A tryptophan just ahead of the Cys-Gly-Pro-Cys motif is the landmark of this site on thioredoxin from Rickettsia typhi. The binder was an antibody Fv, and what follows is a ranked series of its variants. The structures were all modelled, so every effect on binding is a prediction drawn from them rather than a measurement.

Target: MVNNVTDISFKNEVLESDLPVIVDFWAEWCGPCKMLIPIIDEISKELQDKVKVLKMNIDENPKTPSEYGVRSIPTIMLFKNGEQKDTKIGLQQKKSLLDWINKSI

Starting Fv: VH: QVQLQQSGPRLVRPSQTLSLTCAISGDLDPGGKYAYSWIRQSPSRGLEWLGRTYPFVSGMNDYAVSVKSRITVNPDTSRNQFTLQLNSVTPEDTALYYCARSLADQFYLDIWGQGTLVTVSS VL: QSALTQPASVSGSPGQSITISCTGTSSDIEEIDLVSWYQQHPDKAPKVLLYEVTKRPSGVSSRFSGSKSGNTASLTISGLQAEDQADYHCSSFASGNQFVFGGGTKLTVL

This is the structural model for those sequences.
Amino acid sequence: MVNNVTDISFKNEVLESDLPVIVDFWAEWCGPCKMLIPIIDEISKELQDKVKVLKMNIDENPKTPSEYGVRSIPTIMLFKNGEQKDTKIGLQQKKSLLDWINKSI
Amino acid sequence: QVQLQQSGPRLVRPSQTLSLTCAISGDLDPGGKYAYSWIRQSPSRGLEWLGRTYPFVSGMNDYAVSVKSRITVNPDTSRNQFTLQLNSVTPEDTALYYCARSLADQFYLDIWGQGTLVTVSS
Amino acid sequence: QSALTQPASVSGSPGQSITISCTGTSSDIEEIDLVSWYQQHPDKAPKVLLYEVTKRPSGVSSRFSGSKSGNTASLTISGLQAEDQADYHCSSFASGNQFVFGGGTKLTVL
Repeated sequence: MVNNVTDISFKNEVLESDLPVIVDFWAEWCGPCKMLIPIIDEISKELQDKVKVLKMNIDENPKTPSEYGVRSIPTIMLFKNGEQKDTKIGLQQKKSLLDWINKSI
Repeated sequence: QVQLQQSGPRLVRPSQTLSLTCAISGDLDPGGKYAYSWIRQSPSRGLEWLGRTYPFVSGMNDYAVSVKSRITVNPDTSRNQFTLQLNSVTPEDTALYYCARSLADQFYLDIWGQGTLVTVSS
Repeated sequence: QSALTQPASVSGSPGQSITISCTGTSSDIEEIDLVSWYQQHPDKAPKVLLYEVTKRPSGVSSRFSGSKSGNTASLTISGLQAEDQADYHCSSFASGNQFVFGGGTKLTVL
């Protein structure tokens, strides 16, 4: 199960994390986002202890998406040592996403 | 009953900006559940999706990779319409342009406008 | 990024069944059930026939059915009628939030 992150918790959960963090920006109205949920769940389980996987609802948490320039969802951002390192935009397939994460962590 | 009615110029010169408007009638989207797309059709390319806007969420758009550097789709919710701007056109942009609607969480275009043939030539 | 491949034309006689194929990549077809089919008569906008491979919107005849096997989706039209003569387009929702269309198939009813 992928945990939620909020505008309030983002610093502690993402920027101050000892592990690399994947943040999935999503919304309830977003069909592609819902398709990505099971893929992200599988990746979180397969990469446990190597990467922290979180999701952020952009309707409930408008500040962080605006700050990072999120203009399309899903958007998947990789954070490492408190810095945004890379971004994937739009629906992604599991193999492509795993290859991208493994290459970046 | 929802209808999409298109308007805009039918002739555009190369290097100029193609601008089209799609007016939405009979559809109020109180929940913000619909997304709106531009699609074009030509004999050489067939149907080609260009981009999609989500009028209920400021700044949210999806654009086709092939036109991403040249396209803007803008909603105007106060006038119940949305626009296409395609910059730096060439004769290859000559096509029949459609606007269309989809539910944001479904992946098919359920209502289409009648189309506007745009010719790009000198 | 991926193009969907359809035959340029197919034909059949009234009363027959015909099938139109739509072939893509695993990311366009096999791994995602987001294939749609559109019917387009001359000088008209496309009209959706099927979505999510097999589902029909309200008002679409059950003569239109869909399936998928591997990287190929198929539209089957049973009991061909003269008014089925049209162009048929497949589409898929692909990676990167990209709608992609096939090249279209002209159906001739003999």

H: and L: mark heavy- and light-chain residues, and anything without a prefix belongs to thioredoxin. Numbering is sequential along each chain. Each mutant was made from, and compared with, the best design up to that point, the incumbent.

In the starting model, H:Tyr54, H:Phe56 and H:Val57 of CDR-H2 gathered around Trp29, while H:Met60, H:Asn61 and H:Asp62 lay along the loop from Val70 to Ser72. CDR-H3 met the helix carrying Gly31, Pro32 and Lys34. On the light chain, CDR-L1 covered Met35, and CDR-L3 reached Pro32, Ile73, Gly90 and Leu91.

H:Asp105Tyr, in CDR-H3, scored far below the starting design. The aspartate had formed a salt bridge with Lys34, and with tyrosine there the Fv could not be placed reliably on the target. Trading a small carboxylate for a bulky neutral ring removed the lysine's charge partner, which probably explains the drop.

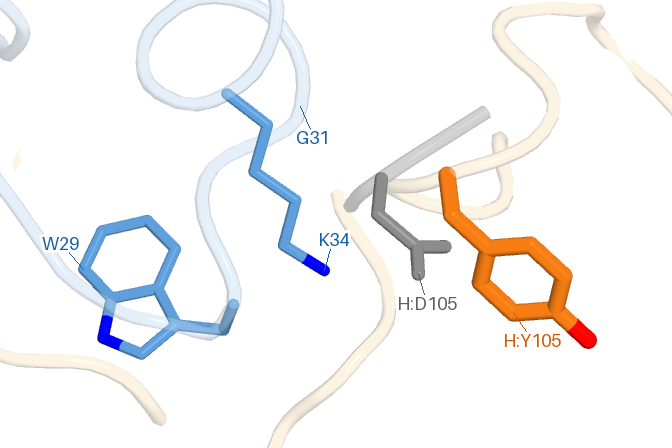
H:Asp105Tyr is overlaid on the earlier design's pose near Trp29, Gly31 and Lys34, with the old side chain gray, the new one orange and target residues blue. Each close-up shows one of several predicted models, with close polar atoms joined by dashes; only those that persist from model to model count as bonds in the text.

The triple mutant H:Met60Glu, L:Ile32Asn and L:Gly96Tyr was expected to be a much weaker binder. H:Met60 had rested against Val70, Arg71 and Ser72, L:Ile32 had covered Met35, and L:Gly96 had shared a backbone hydrogen bond with Leu91. No trustworthy pose emerged afterwards. Polar groups at packing positions could have hurt, as could a ring in place of glycine, but the effects could not be separated.

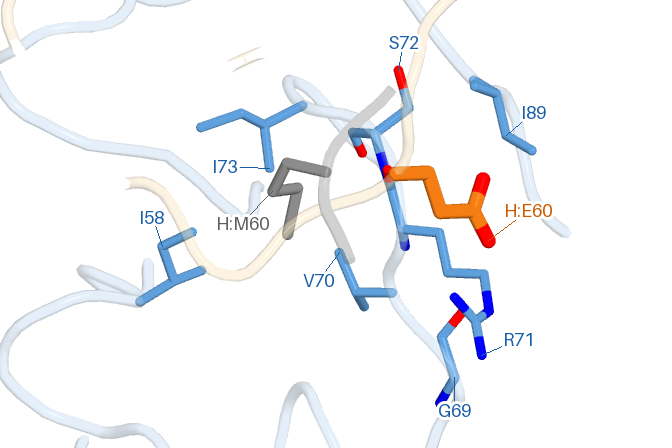
H:Met60Glu is superimposed on the earlier pose beside Ile58, Val70, Arg71, Ser72 and Ile73.

With H:Tyr54Phe, the Fv scored above the starting design and became the incumbent. Either ring at this CDR-H2 position packed against Trp29, so the swap kept the aromatic contact while dropping the hydroxyl. A backbone hydrogen bond also appeared between H:Ala104 and Gly31. A less polar ring may have suited the tryptophan and let the heavy chain settle differently.

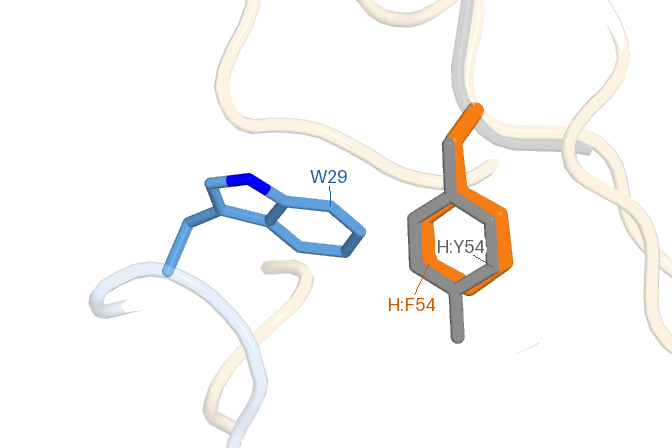
H:Tyr54Phe is shown next to Trp29.

Combining L:Ile32Leu, L:Leu34His and L:Phe93Arg gave a mutant that scored far below the incumbent. L:Ile32 and L:Leu34 had both leaned on Met35, and L:Phe93 on Pro32 and Leu91, but the new complex was too uncertain to read. That patch of the target is nonpolar, so histidine and especially charged arginine look like poor partners, although none of these swaps was tested alone.

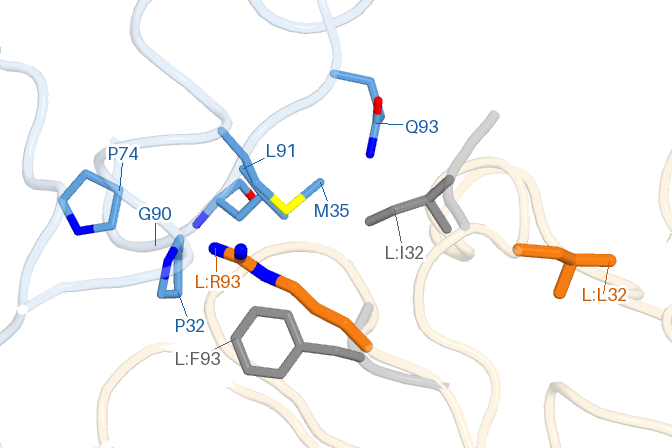
L:Phe93Arg and L:Ile32Leu are laid onto the earlier pose, with Pro32, Met35 and Leu91 among the residues drawn.

H:Leu109Phe was expected to make a stronger binder, and it was carried forward. This CDR-H3 position had no stable contact with thioredoxin as either residue, so the contacts did not explain the gain. The larger ring might have supported the loop from within the Fv, but that is conjecture.

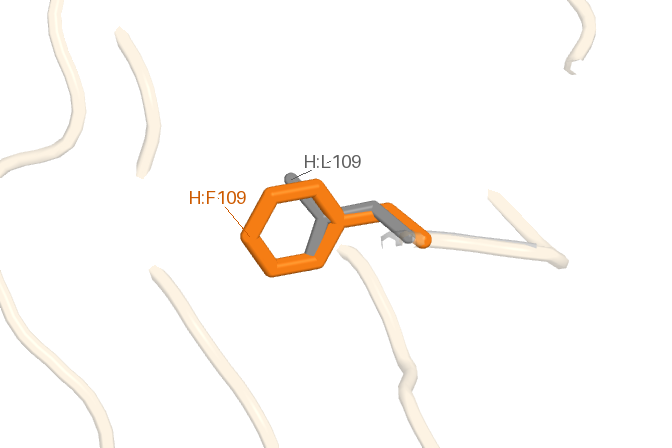
H:Leu109Phe is shown with no target residue close enough to draw.

H:Asp105Ser scored far below the new incumbent. Where aspartate had paired with Lys34, serine left the model without a dependable binding mode. Serine is small and polar, so excess bulk could hardly be blamed. Taken with the tyrosine result, this pointed to the missing negative charge as the shared problem.

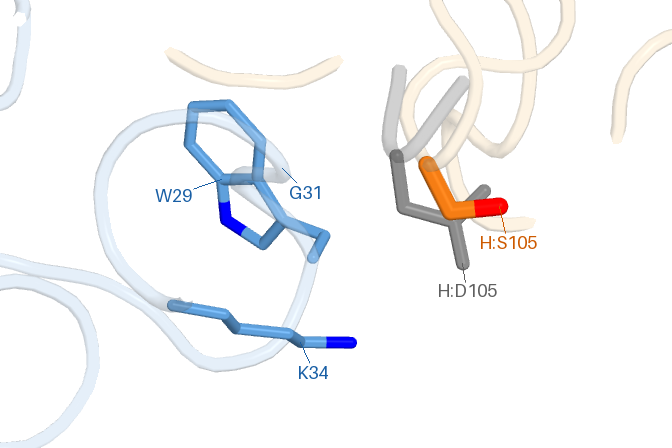
H:Asp105Ser is overlaid on the earlier pose near Trp29, Gly31 and Lys34.

Together, H:Phe107Tyr, L:Glu31Asp and L:Gly96Lys were predicted to give a much weaker binder. In the incumbent, H:Phe107 lay over Gly31, Pro32 and Met35, L:Glu31 only grazed Gln93, and L:Gly96 bonded to the backbone of Leu91. The mutant's placement was unreliable. A long lysine may have disturbed that close backbone approach, or the added hydroxyl may have fitted poorly against the helix.

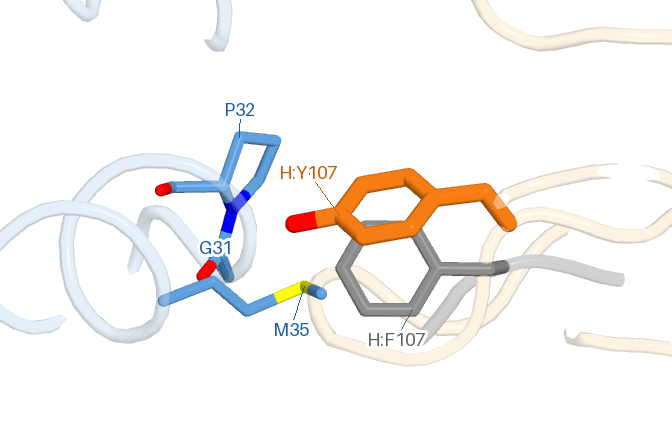
H:Phe107Tyr is shown with Gly31, Pro32 and Met35.

A mutant carrying H:Phe54Lys, H:Gly59Ser and L:Ile32Tyr scored below the incumbent. H:Lys54 still lay against Trp29, while H:Ser59 lost the glycine's faint touch on Arg71. L:Tyr32 kept Met35, reached Leu91 and Gln93, and hydrogen-bonded to the Gln93 backbone. Elsewhere, H:Ser58 picked up Trp29, and H:Met60 picked up Ile58 and Ile73. However, H:Lys33 and H:Phe56 came off Trp29, and H:Asn61 lost its backbone bond to Arg71. The rearrangement around CDR-H2 plausibly cost more than the new contacts returned.

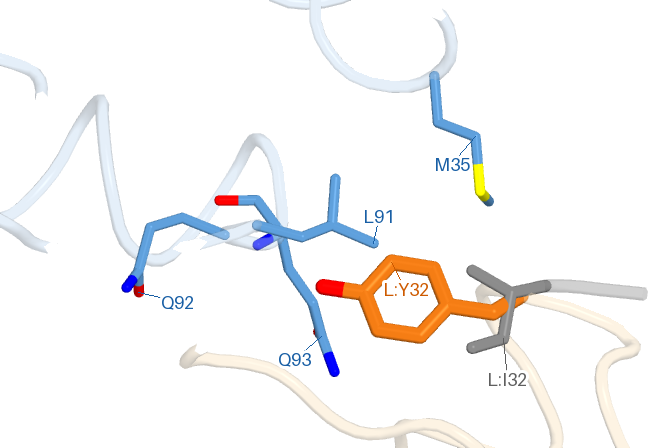
L:Ile32Tyr is shown among Met35, Leu91, Gln92 and Gln93.

H:Met60Phe scored about level with the incumbent and was not kept. The ring preserved methionine's contacts with Val70, Arg71 and Ser72 and added Ile58 and Ile73. There was evidently room for a larger hydrophobic side chain here, but touching more of the target brought no predicted benefit.

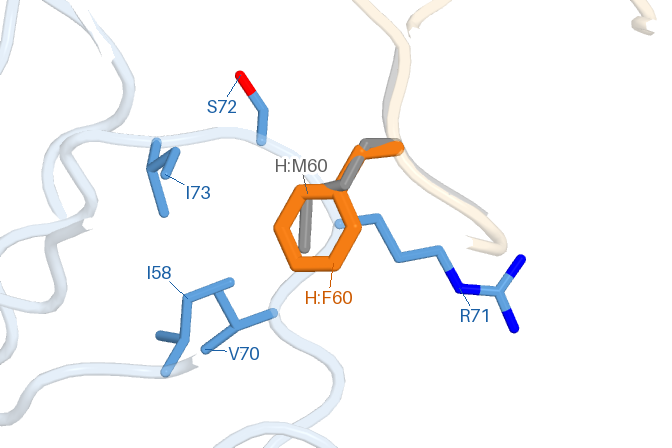
H:Met60Phe is shown against Ile58, Val70, Arg71, Ser72 and Ile73.

On its own, H:Phe107Tyr scored far below the incumbent. Tyrosine stayed on Gly31 and Pro32 and gained a hydrogen bond to the Gly31 backbone, but no longer reached Met35. The salt bridge from H:Asp105 to Lys34 disappeared, as did the bond from H:Ala104 to Gly31 and the contact of H:Met60 with Val70. New light-chain contacts with Ser72, Leu91 and Gln93 did not compensate. Accommodating the hydroxyl seems to have shifted CDR-H3, and this swap could have been enough to sink the earlier triple mutant that contained it.

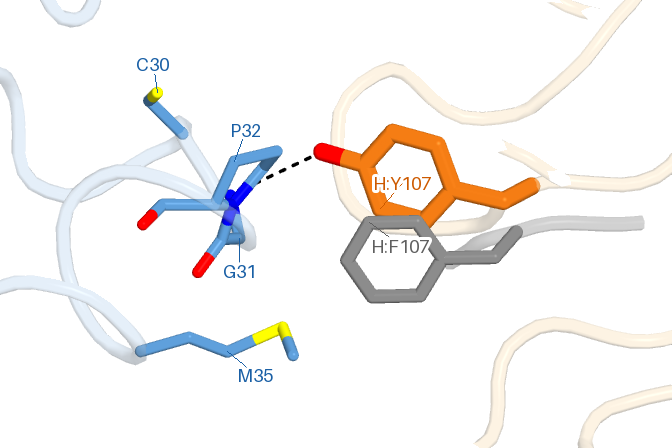
H:Phe107Tyr is shown beside Cys30, Gly31, Pro32 and Met35.

The swaps H:Ala104Glu, L:Leu34Ile and L:Asn97Gln were jointly expected to yield a far weaker binder. H:Glu104 pressed against Cys30 and Pro32 in place of alanine's backbone bond to Gly31, and L:Ile34 stayed on Met35. L:Gln97 kept asparagine's contact with Gly90 and its bond to the Ile73 backbone, but lost Pro32 and the bond to Leu91. The Lys34 salt bridge and the packing of L:Phe93 on Leu91 also went, although H:Met60 gained Ile58 and L:Glu31 settled on Gln93. Glutamine may have been too long to bridge the target's loops, and the new glutamate may have displaced neighbouring H:Asp105.

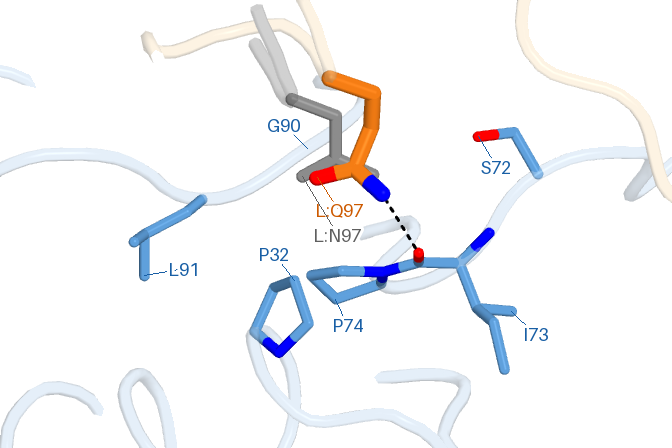
L:Asn97Gln is shown with Pro32, Ile73, Gly90 and Leu91 among its neighbours.

H:Gly32Lys, H:Asp105Glu and H:Gln106Gly together scored above the incumbent, and all three were carried forward. H:Glu105 retained the salt bridge to Lys34, packed against Trp29 and made a backbone hydrogen bond with it. Positions H:32 and H:106 made no lasting target contact before or after. Meanwhile H:Met60 lost Val70, and H:Ala104 lost its bond to Gly31. A longer acid or a more flexible loop could have helped, but this mutant alone could not assign the credit.

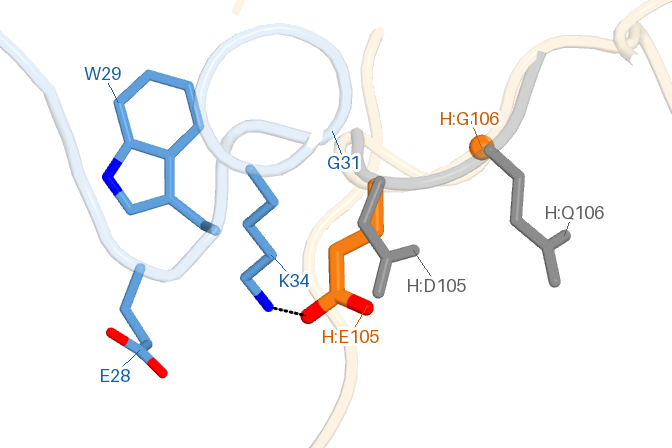
H:Asp105Glu and H:Gln106Gly are shown near Glu28, Trp29, Gly31 and Lys34.

H:Met60Ile left predicted binding essentially unchanged, so methionine stayed. Isoleucine held on to Arg71 and Ser72 and added Ile58. As with phenylalanine, the position appeared to accept a differently shaped hydrophobic side chain without rewarding it.

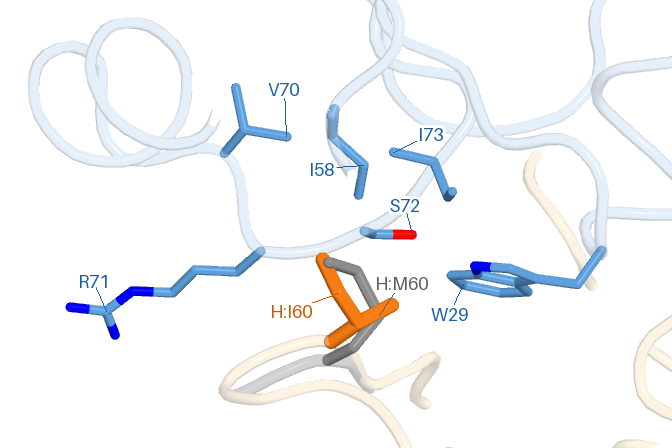
H:Met60Ile is shown with Trp29, Ile58 and the stretch from Val70 to Ile73.

The combination of H:Leu28Ser, H:Glu105Asp and L:Ile29Val scored on a par with the incumbent, which remained in place. Neither H:28 nor L:29 engaged the target steadily in either form. H:Asp105 lost glutamate's packing on Trp29 but kept both the backbone bond to it and the Lys34 salt bridge, suggesting that charge mattered more than length.

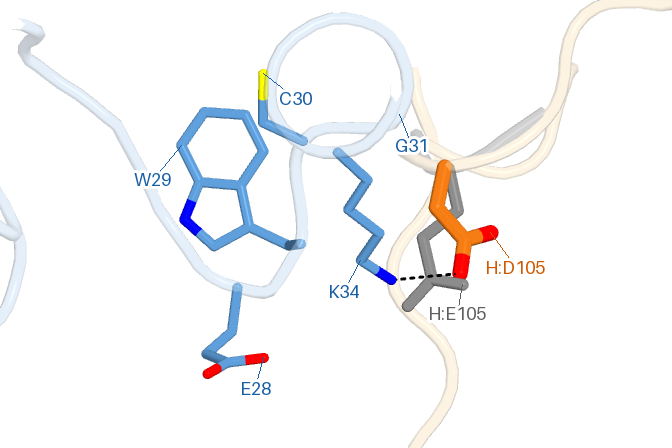
H:Glu105Asp is shown alongside Glu28, Trp29, Cys30, Gly31 and Lys34.

For H:Ala104Met with L:Glu31Gln and L:Phe93Met, the expectation was a much weaker binder. H:Ala104 had just brushed Trp29, Cys30 and Gly31, L:Glu31 had skimmed Gln93, and L:Phe93 had sat on Pro32 and Leu91. The mutant found no convincing position on the target. Crowding at H:104 and loss of the flat ring at L:93 are both reasonable suspects.

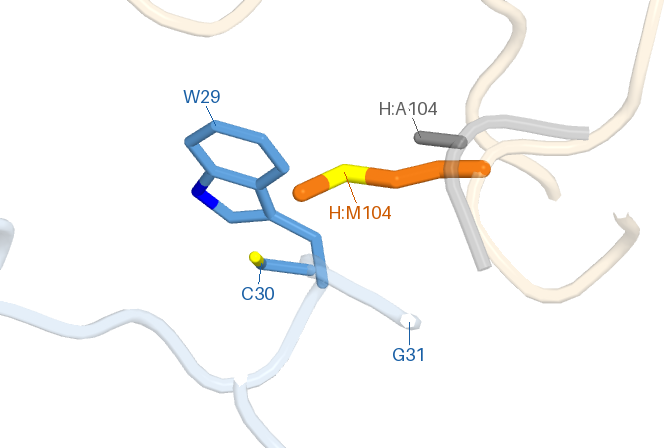
H:Ala104Met is superimposed on the earlier pose by Trp29, Cys30 and Gly31.

H:Glu105Asp alone scored about the same as the incumbent, and glutamate was retained. Aspartate kept the Lys34 salt bridge but lost both the packing and the backbone bond with Trp29, while H:Met60 regained Val70. Those Trp29 contacts therefore looked dispensable. By inference, the earlier gain owed more to H:Gly32Lys, H:Gln106Gly or both than to the longer acid.

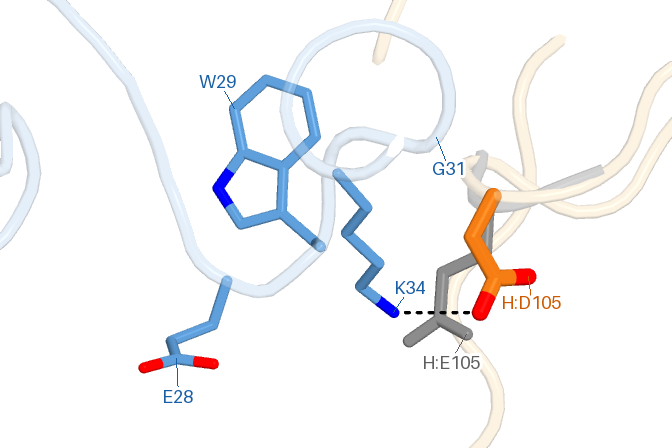
H:Glu105Asp is shown near Glu28, Trp29, Gly31 and Lys34.

The light-chain mutant L:Glu31Ser, L:Ile32Met and L:Phe93Val scored far below the incumbent. L:Ser31 exchanged a marginal contact with Gln93 for one with Met35. L:Met32 did not hold isoleucine's place on Met35, and L:Val93 lost phenylalanine's contacts with Pro32 and Leu91, although L:Glu30 moved onto Leu91. The replacements at L:32 and L:93 were still hydrophobic, so this patch probably needed a particular shape and reach as well.

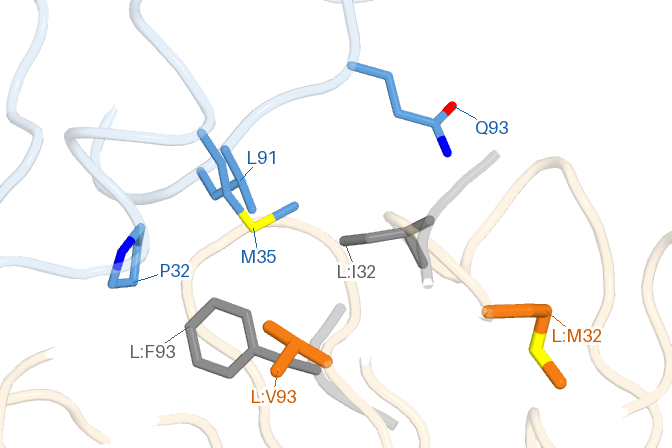
L:Phe93Val and L:Ile32Met are shown with Pro32, Met35, Leu91 and Gln93.

The best design overall carried H:Tyr54Phe, H:Leu109Phe, H:Gly32Lys, H:Asp105Glu and H:Gln106Gly. It scored far above the starting Fv, and its interface was modelled with confidence.

Final Fv: VH: QVQLQQSGPRLVRPSQTLSLTCAISGDLDPGKKYAYSWIRQSPSRGLEWLGRTFPFVSGMNDYAVSVKSRITVNPDTSRNQFTLQLNSVTPEDTALYYCARSLAEGFYFDIWGQGTLVTVSS VL: QSALTQPASVSGSPGQSITISCTGTSSDIEEIDLVSWYQQHPDKAPKVLLYEVTKRPSGVSSRFSGSKSGNTASLTISGLQAEDQADYHCSSFASGNQFVFGGGTKLTVL

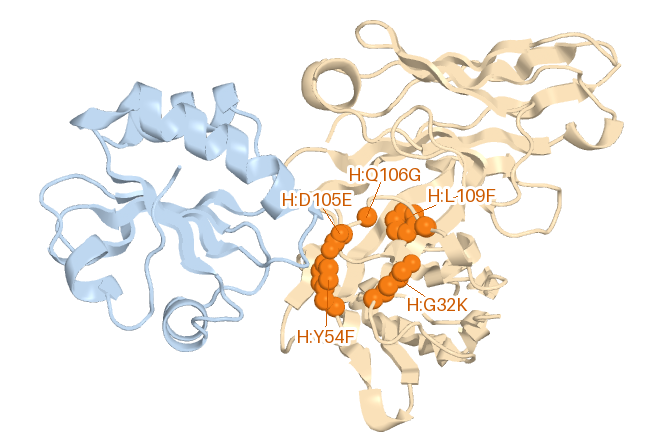
The whole final complex is shown with thioredoxin pale blue, the Fv pale orange and the side chains that differ from the start as orange spheres.

For a binder to this site, the predictions most clearly favored an acid at H:105 facing Lys34, with aspartate and glutamate about equal, and phenylalanine at H:107 over Gly31, Pro32 and Met35. Around Trp29 they favored a largely nonpolar cradle of H:Phe54, H:Phe56 and H:Val57, joined by H:Lys33. Methionine, isoleucine or phenylalanine all served at H:60, beside the hydrogen bonds from H:Asn61 to Arg71 and H:Asp62 to Ser72. Positions away from the contact surface counted too, as H:Phe109 showed.

The light-chain evidence came only from combined swaps and is less certain. It favored keeping L:Ile32 and L:Leu34 on Met35, the L:Phe93 ring on Pro32 and Leu91, and compact L:Gly96 and L:Asn97 against the target's backbone. The predictions argued against a neutral residue at H:105 or a hydroxyl on the H:107 ring and, more tentatively, against bulk at H:104 or L:96 and polar groups over the Met35 patch. Extra contacts did not pay when they came with the loss of the Lys34 salt bridge.